Questions and answers on a minibinder for a GIY-YIG nuclease family protein

The target is a GIY-YIG nuclease family protein from Pacificispira spongiicola, and the binder is a small designed protein of 89 residues.

Target sequence: MATMEDVQNIANEYAVRYGNMNMHWSDPWDIQCNFDQTWPNNGRPGCYAIFDHDLELIYIGKTNNLGKRLGDYFKVDPTDPTRKRGVPKIPEAWGAEPNFVLTVALDNAYEAPSLEEYLIEKFQPLGNTIGIKT

Starting binder sequence, the first parent sequence: MSRKVEILKLIRLSEERFSAQAKIGGYKILIRGRAEDGEIVFKVVVFGEEGLKTAEFREDSEEKNPDSEELKKIVEEVAKKALEEAESR

Structure prediction before any mutation:
């Protein structure tokens, strides 16, 4: 079971040993508590990790714009008095309801694919492996 | 000198689930709680200058739906326990 600690530690290890990448970590982000806040590392390229209510890692991805990607996933209905962000239907392959996000911004977008691939290989998150069977 | 817990956000998500954010000194603490069959299960993230740690706590509860005052006290205590555990590791 991969924790936020595990994801951060493994990514930092990769950056030192293989990529010499600068890791600009965000604070851990509760999606619902921060519904009205700018996404962490907004506008920057990098990787993100999605966790469920039990802090279980469910998905790892990459993007050229962290805030745009996360905002597309977790849209806010401005008329909703509960202030909840929506849960996307398209990533049904995640297999669990997303509750937390951890982002790491990178200096260059071309660094994100290798980091993403390394983290997916190490952790095999359910959301990255659902529907991939041999 | 005792550490002061500052509750930054406290949101009830449903009758049995809540989310909170607290601050103690230079640390922020994310708390998710769920009431289940005589207990409340807390999932907690403690983070600060460099790094983060996660924890889980279970508290017995005879109260079905703690009111806002009780919930605030529970969150303060869980935040302190989580920071103490993080510092001891």
């Amino acid at each position: 079971m991969a924790t936020m600690e595990d994801v951060q530690n493994i990514a930092n290890e990769y950056a030192v040993r293989y990529g010499n990448m600068n890791m600009h970590w965000s604070d851990p982000w509760d999606i619902q508590c921060n519904f009205d806040q700018t996404w962490p590392n907004n506008g920057r390229p990098g990787c993100y990790a999605i966790f469920d209510h039990d802090l279980e890692l469910i998905y790892i991805g990459k993007t050229n714009n962290l805030g745009k990607r996360l905002g597309d996933y977790f849209k806010v209905d401005p008329t909703d008095p509960t202030r909840k962000r929506g849960v996307p239907k398209i990533p049904e392959a995640w297999g669990a309801e997303p509750n937390f996000v951890l982002t790491v911004a990178l200096d260059n977008a071309y660094e994100a694919p290798s980091l993403e691939e390394y983290l997916i290989e190490k952790f095999q998150p359910l959301g990255n492996t659902i529907g991939i069977k041999t | 000198m005792s550490r002061k817990v500052e509750i930054l956000k406290l949101i009830r998500l449903s009758e049995e689930r809540f989310s909170a954010q607290a601050k103690i000194g230079g640390y922020k603490i994310l708390i998710r709680g769920r009431a289940e069959d005589g207990e409340i299960v807390f999932k907690v993230v403690v983070f600060g200058e460099e790094g983060l740690k996660t924890a889980e706590f279970r508290e017995d509860s005879e109260e079905k739906n703690p009111d806002s005052e009780e919930l605030k006290k529970i969150v303060e205590e869980v935040a302190k326990k989580a920071l103490e555990e993080a510092e001891s590791r």

All the structures and binding effects described here are computed predictions; none has been measured.

Could Leu52Ser boost the binder's affinity for the target? Leu52 sits on strand 5 of the binder, where its side chain rests against the target's Met4, Glu5, Gln8 and Pro28. No, the change is predicted to weaken binding, and the parent sequence stays as it is. Ser52 keeps only a hydrogen bond to Gln8. The likely reason is size and polarity: serine is too small and too polar to replace the greasy contact with Met4 and Pro28.

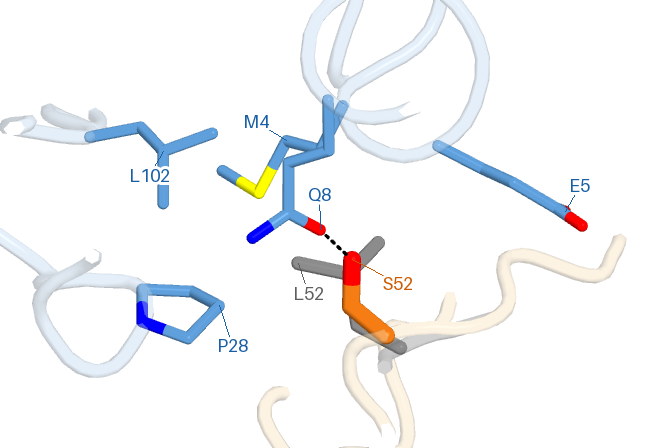
Leu52Ser, with the old side chain in gray, the new one in orange and the target's Met4, Glu5, Gln8, Pro28 and Leu102 in blue. In every panel, a dashed line is a polar contact in that particular model; only those that persist from model to model count as bonds in the text.

Is binding gained or reduced with Lys53His? Lys53 is the next residue along strand 5, and it lies against the target's Glu5. Neither; predicted binding is about unchanged, and the parent sequence is kept. His53 has only a marginal contact with Glu5. Histidine is shorter than lysine and usually carries less positive charge, so the lysine's contact with this acidic residue probably contributes little in this variant's setting.

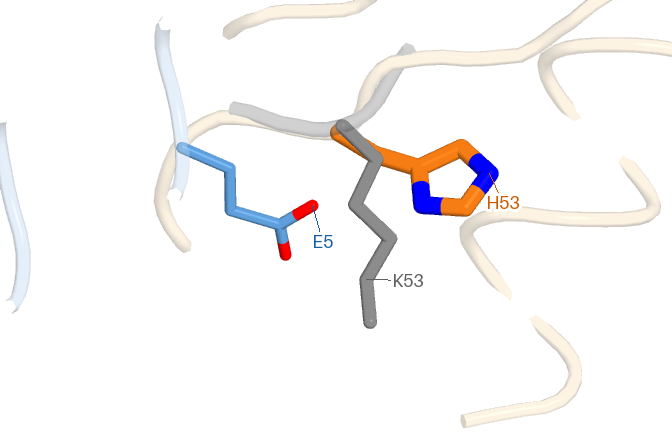
Lys53His beside the target's Glu5.

If it isn't too much trouble, could you say whether Ala20Leu is likely to hurt the interaction with the target? Ala20, on strand 2, makes only a slight contact with the target's Cys33. No, the interaction is predicted to stay about the same, so the parent sequence does not change. Leu20 has no lasting contact with the target. A larger apolar side chain probably brings nothing here because it finds no target surface to cover.

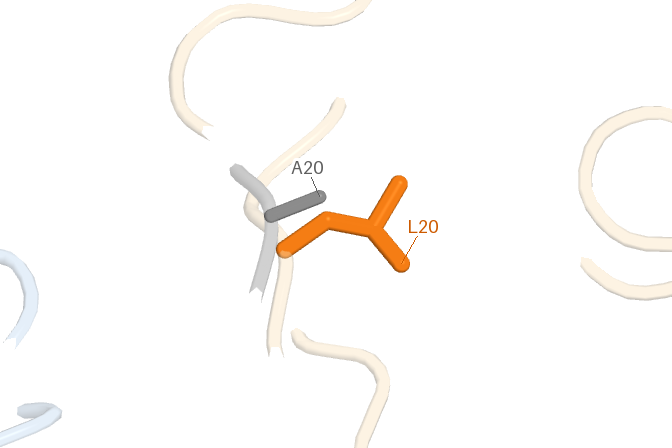
Ala20Leu, where no target residue is close enough to be drawn.

Could Leu30Tyr strengthen the binder's hold on the target? Leu30, on strand 3, sits against the target's Pro28 and Phe100. No, predicted binding stays about level, and the parent sequence carries on unaltered. Tyr30 touches the same two residues, which fits the fact that both side chains can offer an apolar face. Elsewhere, Lys43 gains a salt bridge with Glu56 and the backbone of Thr54 a hydrogen bond to Glu5, while Ser19 loses its hydrogen bond to Asp30 and Val45 and Leu52 each lose a contact. These gains and losses may roughly cancel.

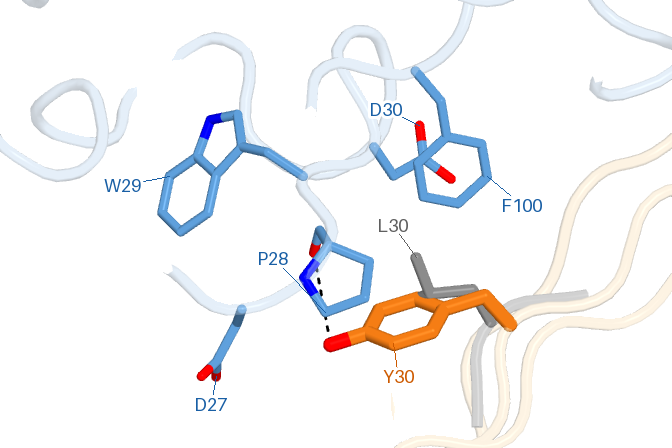
Leu30Tyr near the target's Asp27, Pro28, Trp29, Asp30 and Phe100.

Is binding gained or reduced with Gln21Asn and Phe47Tyr together? Gln21, on strand 2, rests against the target's Cys33; Phe47, on strand 4, covers Asp27 and Pro28. Gained, according to the prediction, and both changes pass into the parent sequence. Asn21 keeps the Cys33 contact and adds a hydrogen bond to Asn34, while Tyr47 covers the same two residues as before. Lys9 also picks up a salt bridge with Asp36. One possible reason is the added polarity near polar target residues, but this variant cannot say which change matters.

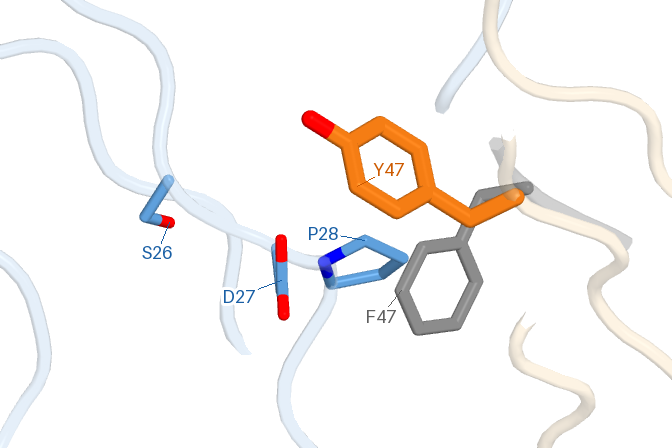
Phe47Tyr near the target's Ser26, Asp27 and Pro28.

Would Leu13His and Val45Phe, made together, be likely to hurt the interaction? Leu13, on strand 1, lies against the target's Gln32, and Val45, on strand 4, fits against Met4, Pro28 and Leu55. Yes, they are expected to hurt it badly: predicted binding is far worse, and the parent sequence stays put. The model gives no trustworthy placement for the new side chains, so no contacts can be read from it. Phenylalanine may be too bulky for valine's place, but the histidine could equally be at fault.

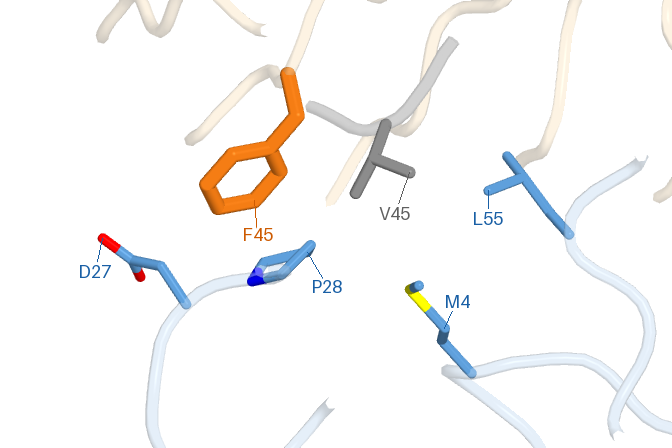
Val45Phe near the target's Met4, Asp27, Pro28 and Leu55.

Could the pair Ile11Asn and Val45Met boost binding to the target? Ile11, on strand 1, touches the target's Gln32, Cys33 and Arg85, and Val45 still sits against Met4, Pro28 and Leu55. No, the pair is predicted to weaken binding by a large margin, and the parent sequence is retained. Again the modelled complex is too uncertain to show what the new residues do. Swapping apolar isoleucine for polar asparagine may cost contact, and methionine is longer than valine, but the two effects cannot be separated.

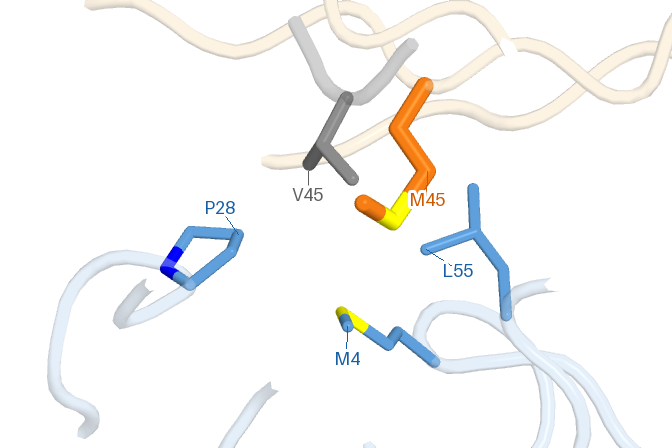
Val45Met near the target's Met4, Pro28 and Leu55.

Is binding gained or reduced with Leu52Ser, now that the parent sequence carries Asn21 and Tyr47? Leu52 still covers the target's Met4, Glu5, Gln8 and Pro28. Reduced, and by a large predicted margin, so the parent sequence keeps its leucine. Ser52 is again left with a hydrogen bond to Gln8. Arg32 gains a salt bridge with Asp54, yet this does not rescue the prediction. The lost apolar cover remains the likeliest reason.

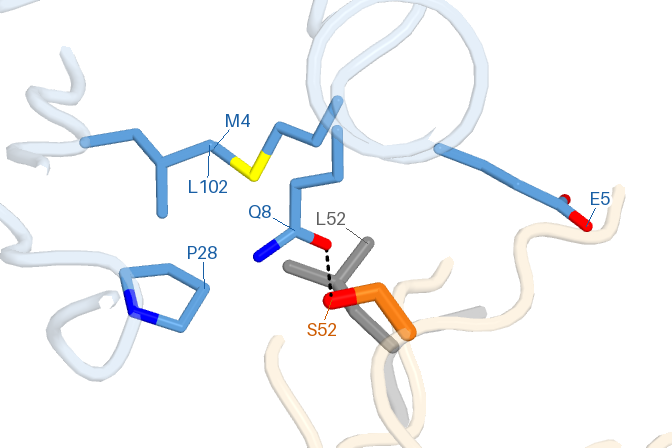
Leu52Ser in the later parent sequence, near the target's Met4, Glu5, Gln8, Pro28 and Leu102.

Could you say whether Thr54Met is likely to hurt the interaction with the target? Thr54, on strand 5, lies against the target's Leu55. Yes, it is predicted to hurt it a great deal, and the parent sequence is unchanged. Oddly, Met54 touches more of the target, reaching Thr3, Met4 and Glu5 as well as Leu55, and its backbone hydrogen bonds to Glu5. Lys43 does lose its contact with Leu55, but the contacts as a whole do not explain so large a predicted loss.

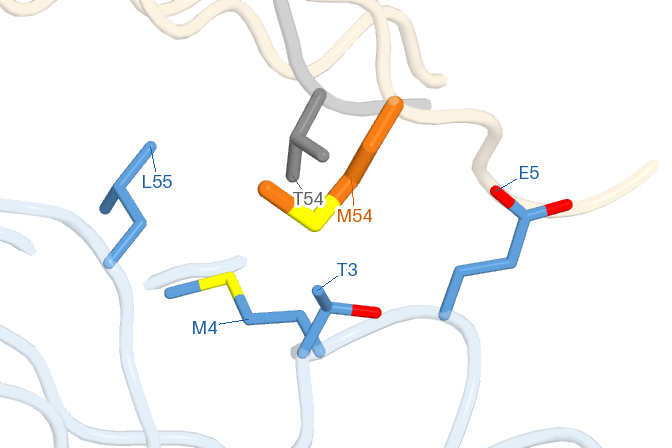
Thr54Met near the target's Thr3, Met4, Glu5 and Leu55.

Could Lys9Tyr and Leu52Thr together improve the affinity? Lys9, on strand 1, touches the target's Cys33 and forms a salt bridge with Asp36, while Leu52 covers Met4, Glu5, Gln8 and Pro28. No, the pair is predicted to bind less well, and neither change is kept. Tyr9 still touches Cys33 but has no salt bridge, and Thr52 holds only a hydrogen bond to Gln8. Lost charge pairing at one site and lost apolar contact at the other are both plausible reasons, and their shares are unknown.

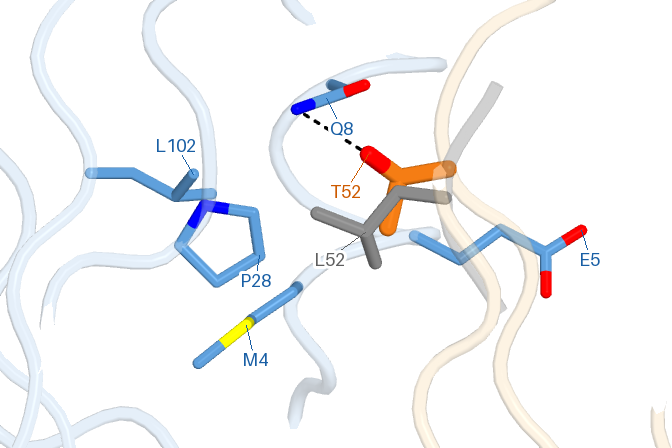
Leu52Thr near the target's Met4, Glu5, Gln8, Pro28 and Leu102.

Is binding gained or reduced with Val45Thr as the only change? Val45 occupies its usual place on strand 4, against the target's Met4, Pro28 and Leu55. Reduced, by a large predicted margin, and the valine stays in the parent sequence. The model cannot place Thr45 with confidence, so its contacts are unknown. Threonine is close to valine in size but carries a polar hydroxyl group, which suggests that polarity is unwelcome beside these largely apolar neighbors.

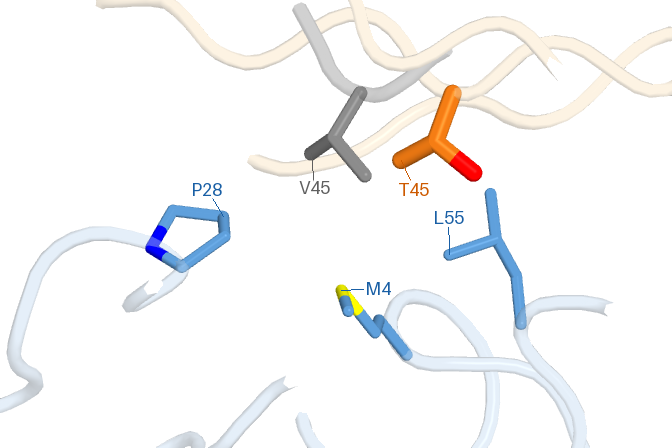
Val45Thr near the target's Met4, Pro28 and Leu55.

Is Thr54Ser likely to hurt the interaction with the target? Thr54 rests against the target's Leu55 from strand 5. Yes, binding is predicted to be worse, and the parent sequence keeps threonine. Ser54 touches Thr3 instead, with a backbone hydrogen bond to Glu5. Lys43 and Arg89 gain salt bridges with Glu56 and Glu5, but Lys9 loses its own with Asp36. The missing methyl group, which leaves less to set against Leu55, is a possible reason, though the contacts are mixed.

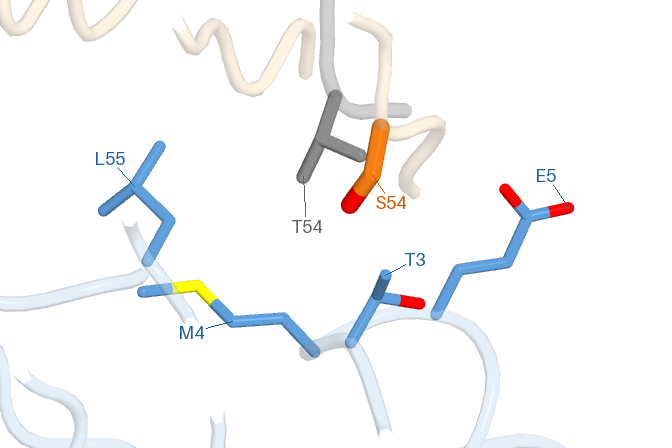
Thr54Ser near the target's Thr3, Met4, Glu5 and Leu55.

Could Lys43Tyr boost the binder's grip? Lys43, on strand 4, lies against the target's Asp54 and Leu55. No, the prediction is for weaker binding, and the parent sequence holds. Tyr43 touches the same two residues and even adds a hydrogen bond to Asp54, while contacts made by Lys9, Ile11 and Ser19 fall away elsewhere. A likely reason is charge: tyrosine lacks the positive charge that suits a neighborhood containing Asp54 and Glu56.

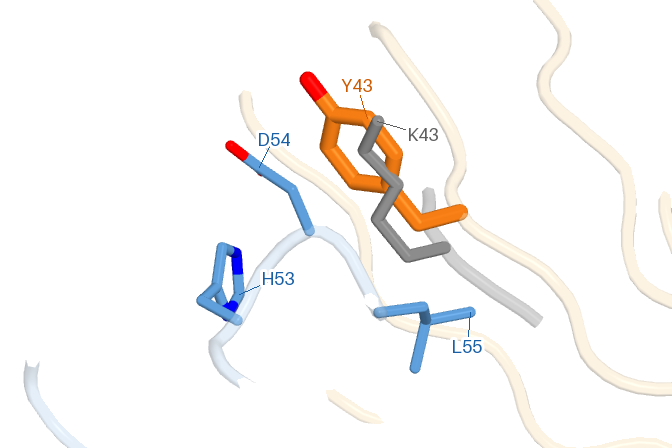
Lys43Tyr near the target's His53, Asp54 and Leu55.

Is binding gained or reduced with Leu30Ala? Leu30, on strand 3, now touches the target's Trp29 as well as Pro28 and Phe100. Neither; predicted binding is about the same, and the parent sequence keeps leucine. Ala30 retains only the contact with Phe100. Meanwhile, the backbone of Gly33 gains a hydrogen bond to His53, and the Lys43 side chain gains one to the backbone of Asp54. These may offset the smaller side chain's lost contact.

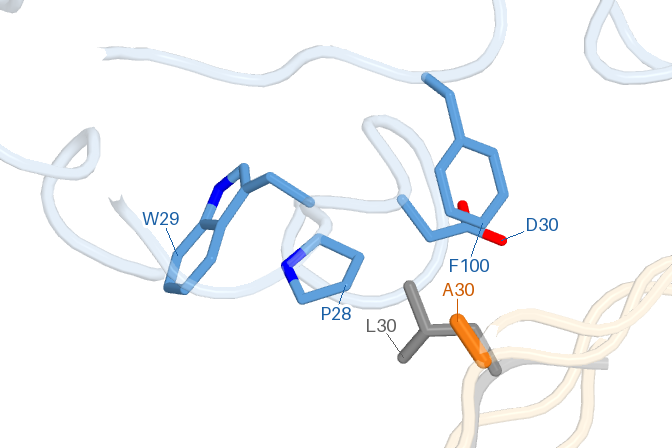
Leu30Ala near the target's Pro28, Trp29, Asp30 and Phe100.

If it isn't too much to ask, is Lys28Arg likely to hurt the interaction? Lys28, on strand 3, lies against the target's Asp27 and forms a salt bridge with it. Yes, it is predicted to hurt it, so the parent sequence keeps lysine. Arg28 has no lasting contact with the target. Both side chains are positively charged, so charge alone is not enough; the bulkier end of arginine probably fits less well beside Asp27.

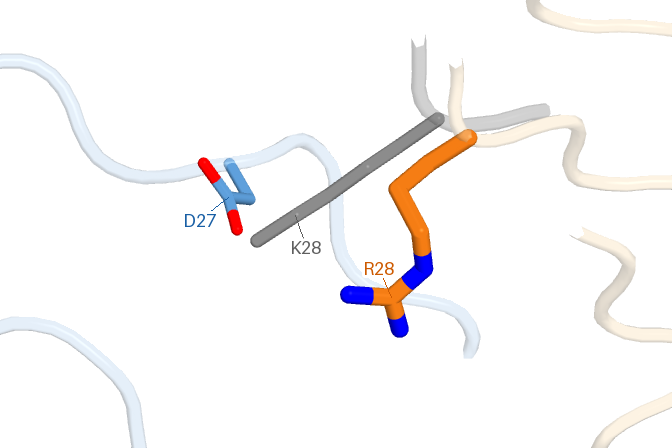
Lys28Arg beside the target's Asp27.

Could Arg34Asn raise the affinity for the target? Arg34, also on strand 3, forms a salt bridge with the target's Asp54. No, predicted binding stays about level, and the parent sequence is left alone. Asn34 makes no lasting contact, but the binder's Lys43 forms a salt bridge with Asp54 instead. That substitution of one positive charge for another probably explains why losing the arginine costs so little.

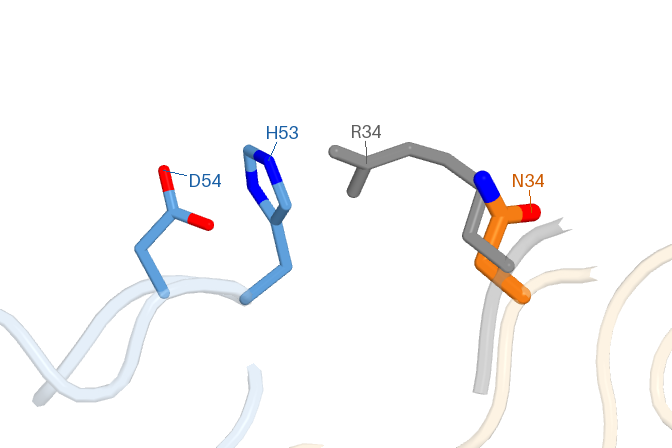
Arg34Asn near the target's His53 and Asp54.

Is binding gained or reduced with Lys9Arg? Lys9, on strand 1, touches the target's Cys33 and forms a salt bridge with Asp36. Gained, by prediction, and Arg9 enters the parent sequence. It keeps both interactions, and its side chain adds a hydrogen bond to the backbone of Cys33. Arginine has more hydrogen-bonding groups than lysine, which probably lets it serve the charge and the backbone together.

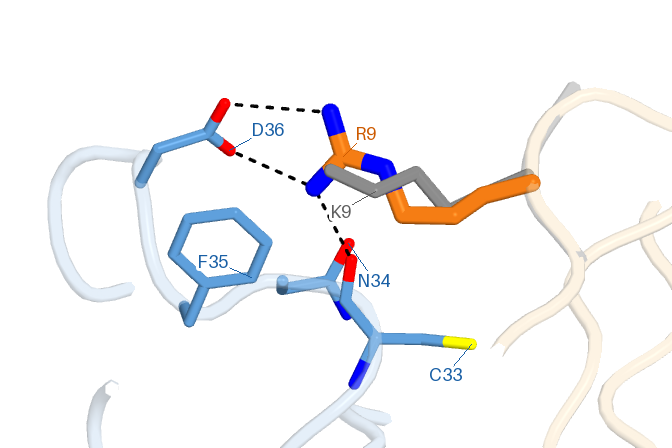
Lys9Arg near the target's Cys33, Asn34, Phe35 and Asp36.

Would Arg32Leu be likely to hurt the interaction with the target? Arg32, on strand 3, is busy: it forms a salt bridge with the target's Asp30, hydrogen bonds to both the side chain and the backbone of Asn99, and touches His53, Asn99 and Phe100. No, it should actually help, according to the prediction, and Leu32 joins the parent sequence. Leu32 lies against Leu55 and Phe100. The whole binder also shifts on the target: Leu30 reaches Leu55 and Arg17 forms a salt bridge with Asp54, while Arg9 loses its salt bridge with Asp36. A better apolar match with Leu55 and Phe100 is a likely reason, though the shift makes it hard to be sure.

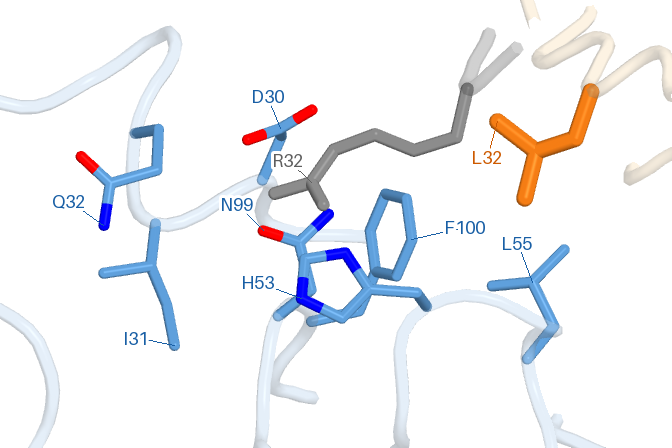
Arg32Leu near the target's Asp30, Ile31, Gln32, His53, Leu55, Asn99 and Phe100.

Could Tyr47Phe, which restores the original residue at this position, boost binding? Tyr47, on strand 4, covers the target's Asp27 and Pro28. No, binding is predicted to be worse, and the parent sequence keeps tyrosine. Phe47 touches the same two residues, so the listed contacts do not show the difference. The only group removed is tyrosine's hydroxyl, whose polarity probably suits a place beside Asp27.

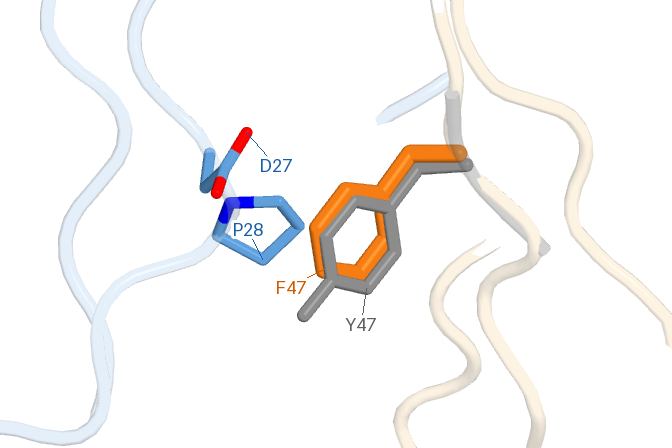
Tyr47Phe near the target's Asp27 and Pro28.

Which sequence is the overall best? It is the parent sequence as it now stands, with Lys9Arg, Gln21Asn, Arg32Leu and Phe47Tyr, and it is predicted to bind far better than the starting design.

Best binder sequence: MSRKVEILRLIRLSEERFSANAKIGGYKILILGRAEDGEIVFKVVVYGEEGLKTAEFREDSEEKNPDSEELKKIVEEVAKKALEEAESR

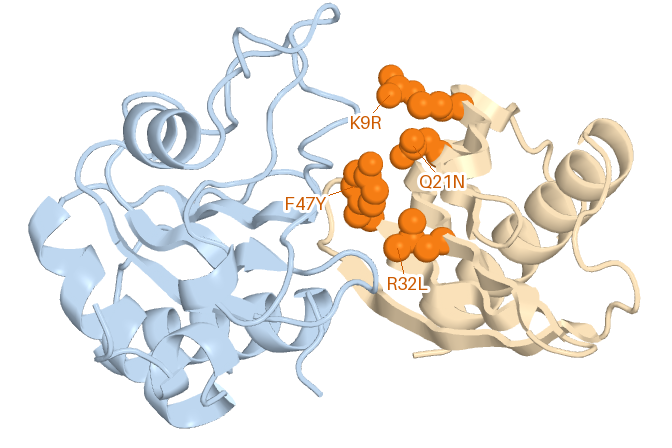
The whole final complex, with the target in pale blue, the binder in pale orange and the side chains that differ from the start as orange spheres.

What, then, does this target want from a binder? The predictions favor an apolar core. Val45 meets Met4, and Leu52 meets Met4, Glu5 and Pro28. Position 45 tolerates none of its tested replacements in the predictions, although only threonine was tried there alone. At position 52, serine is predicted to be worse in two parent sequences, and threonine is worse alongside Lys9Tyr. Polar side chains are best avoided at both. Leu30 and Leu32 extend this apolar surface over Leu55 and Phe100. Position 30 accepts tyrosine or alanine without predicted loss, but both were tried before Leu32 arrived.

Around that core, the predictions favor side chains matched to their neighbors. Tyrosine is preferred to phenylalanine at position 47, beside Asp27 and Pro28. Threonine is preferred at position 54, near Thr3 and Glu5, where both methionine and serine do worse despite new contacts; a longer list of contacts is no guarantee of better predicted binding.

The target's acidic residues call for positive charge. Lys43 serves Asp54 and Glu56, Arg17 serves Asp54, and Arg89 serves Glu5. The kind of positive residue matters too: the predictions favor arginine at position 9, by Cys33, but lysine at position 28, at least before the binder shifts. Positions 20, 34 and 53 look forgiving in the single changes tried. The value of Asn21 remains open, because it arrived together with Tyr47.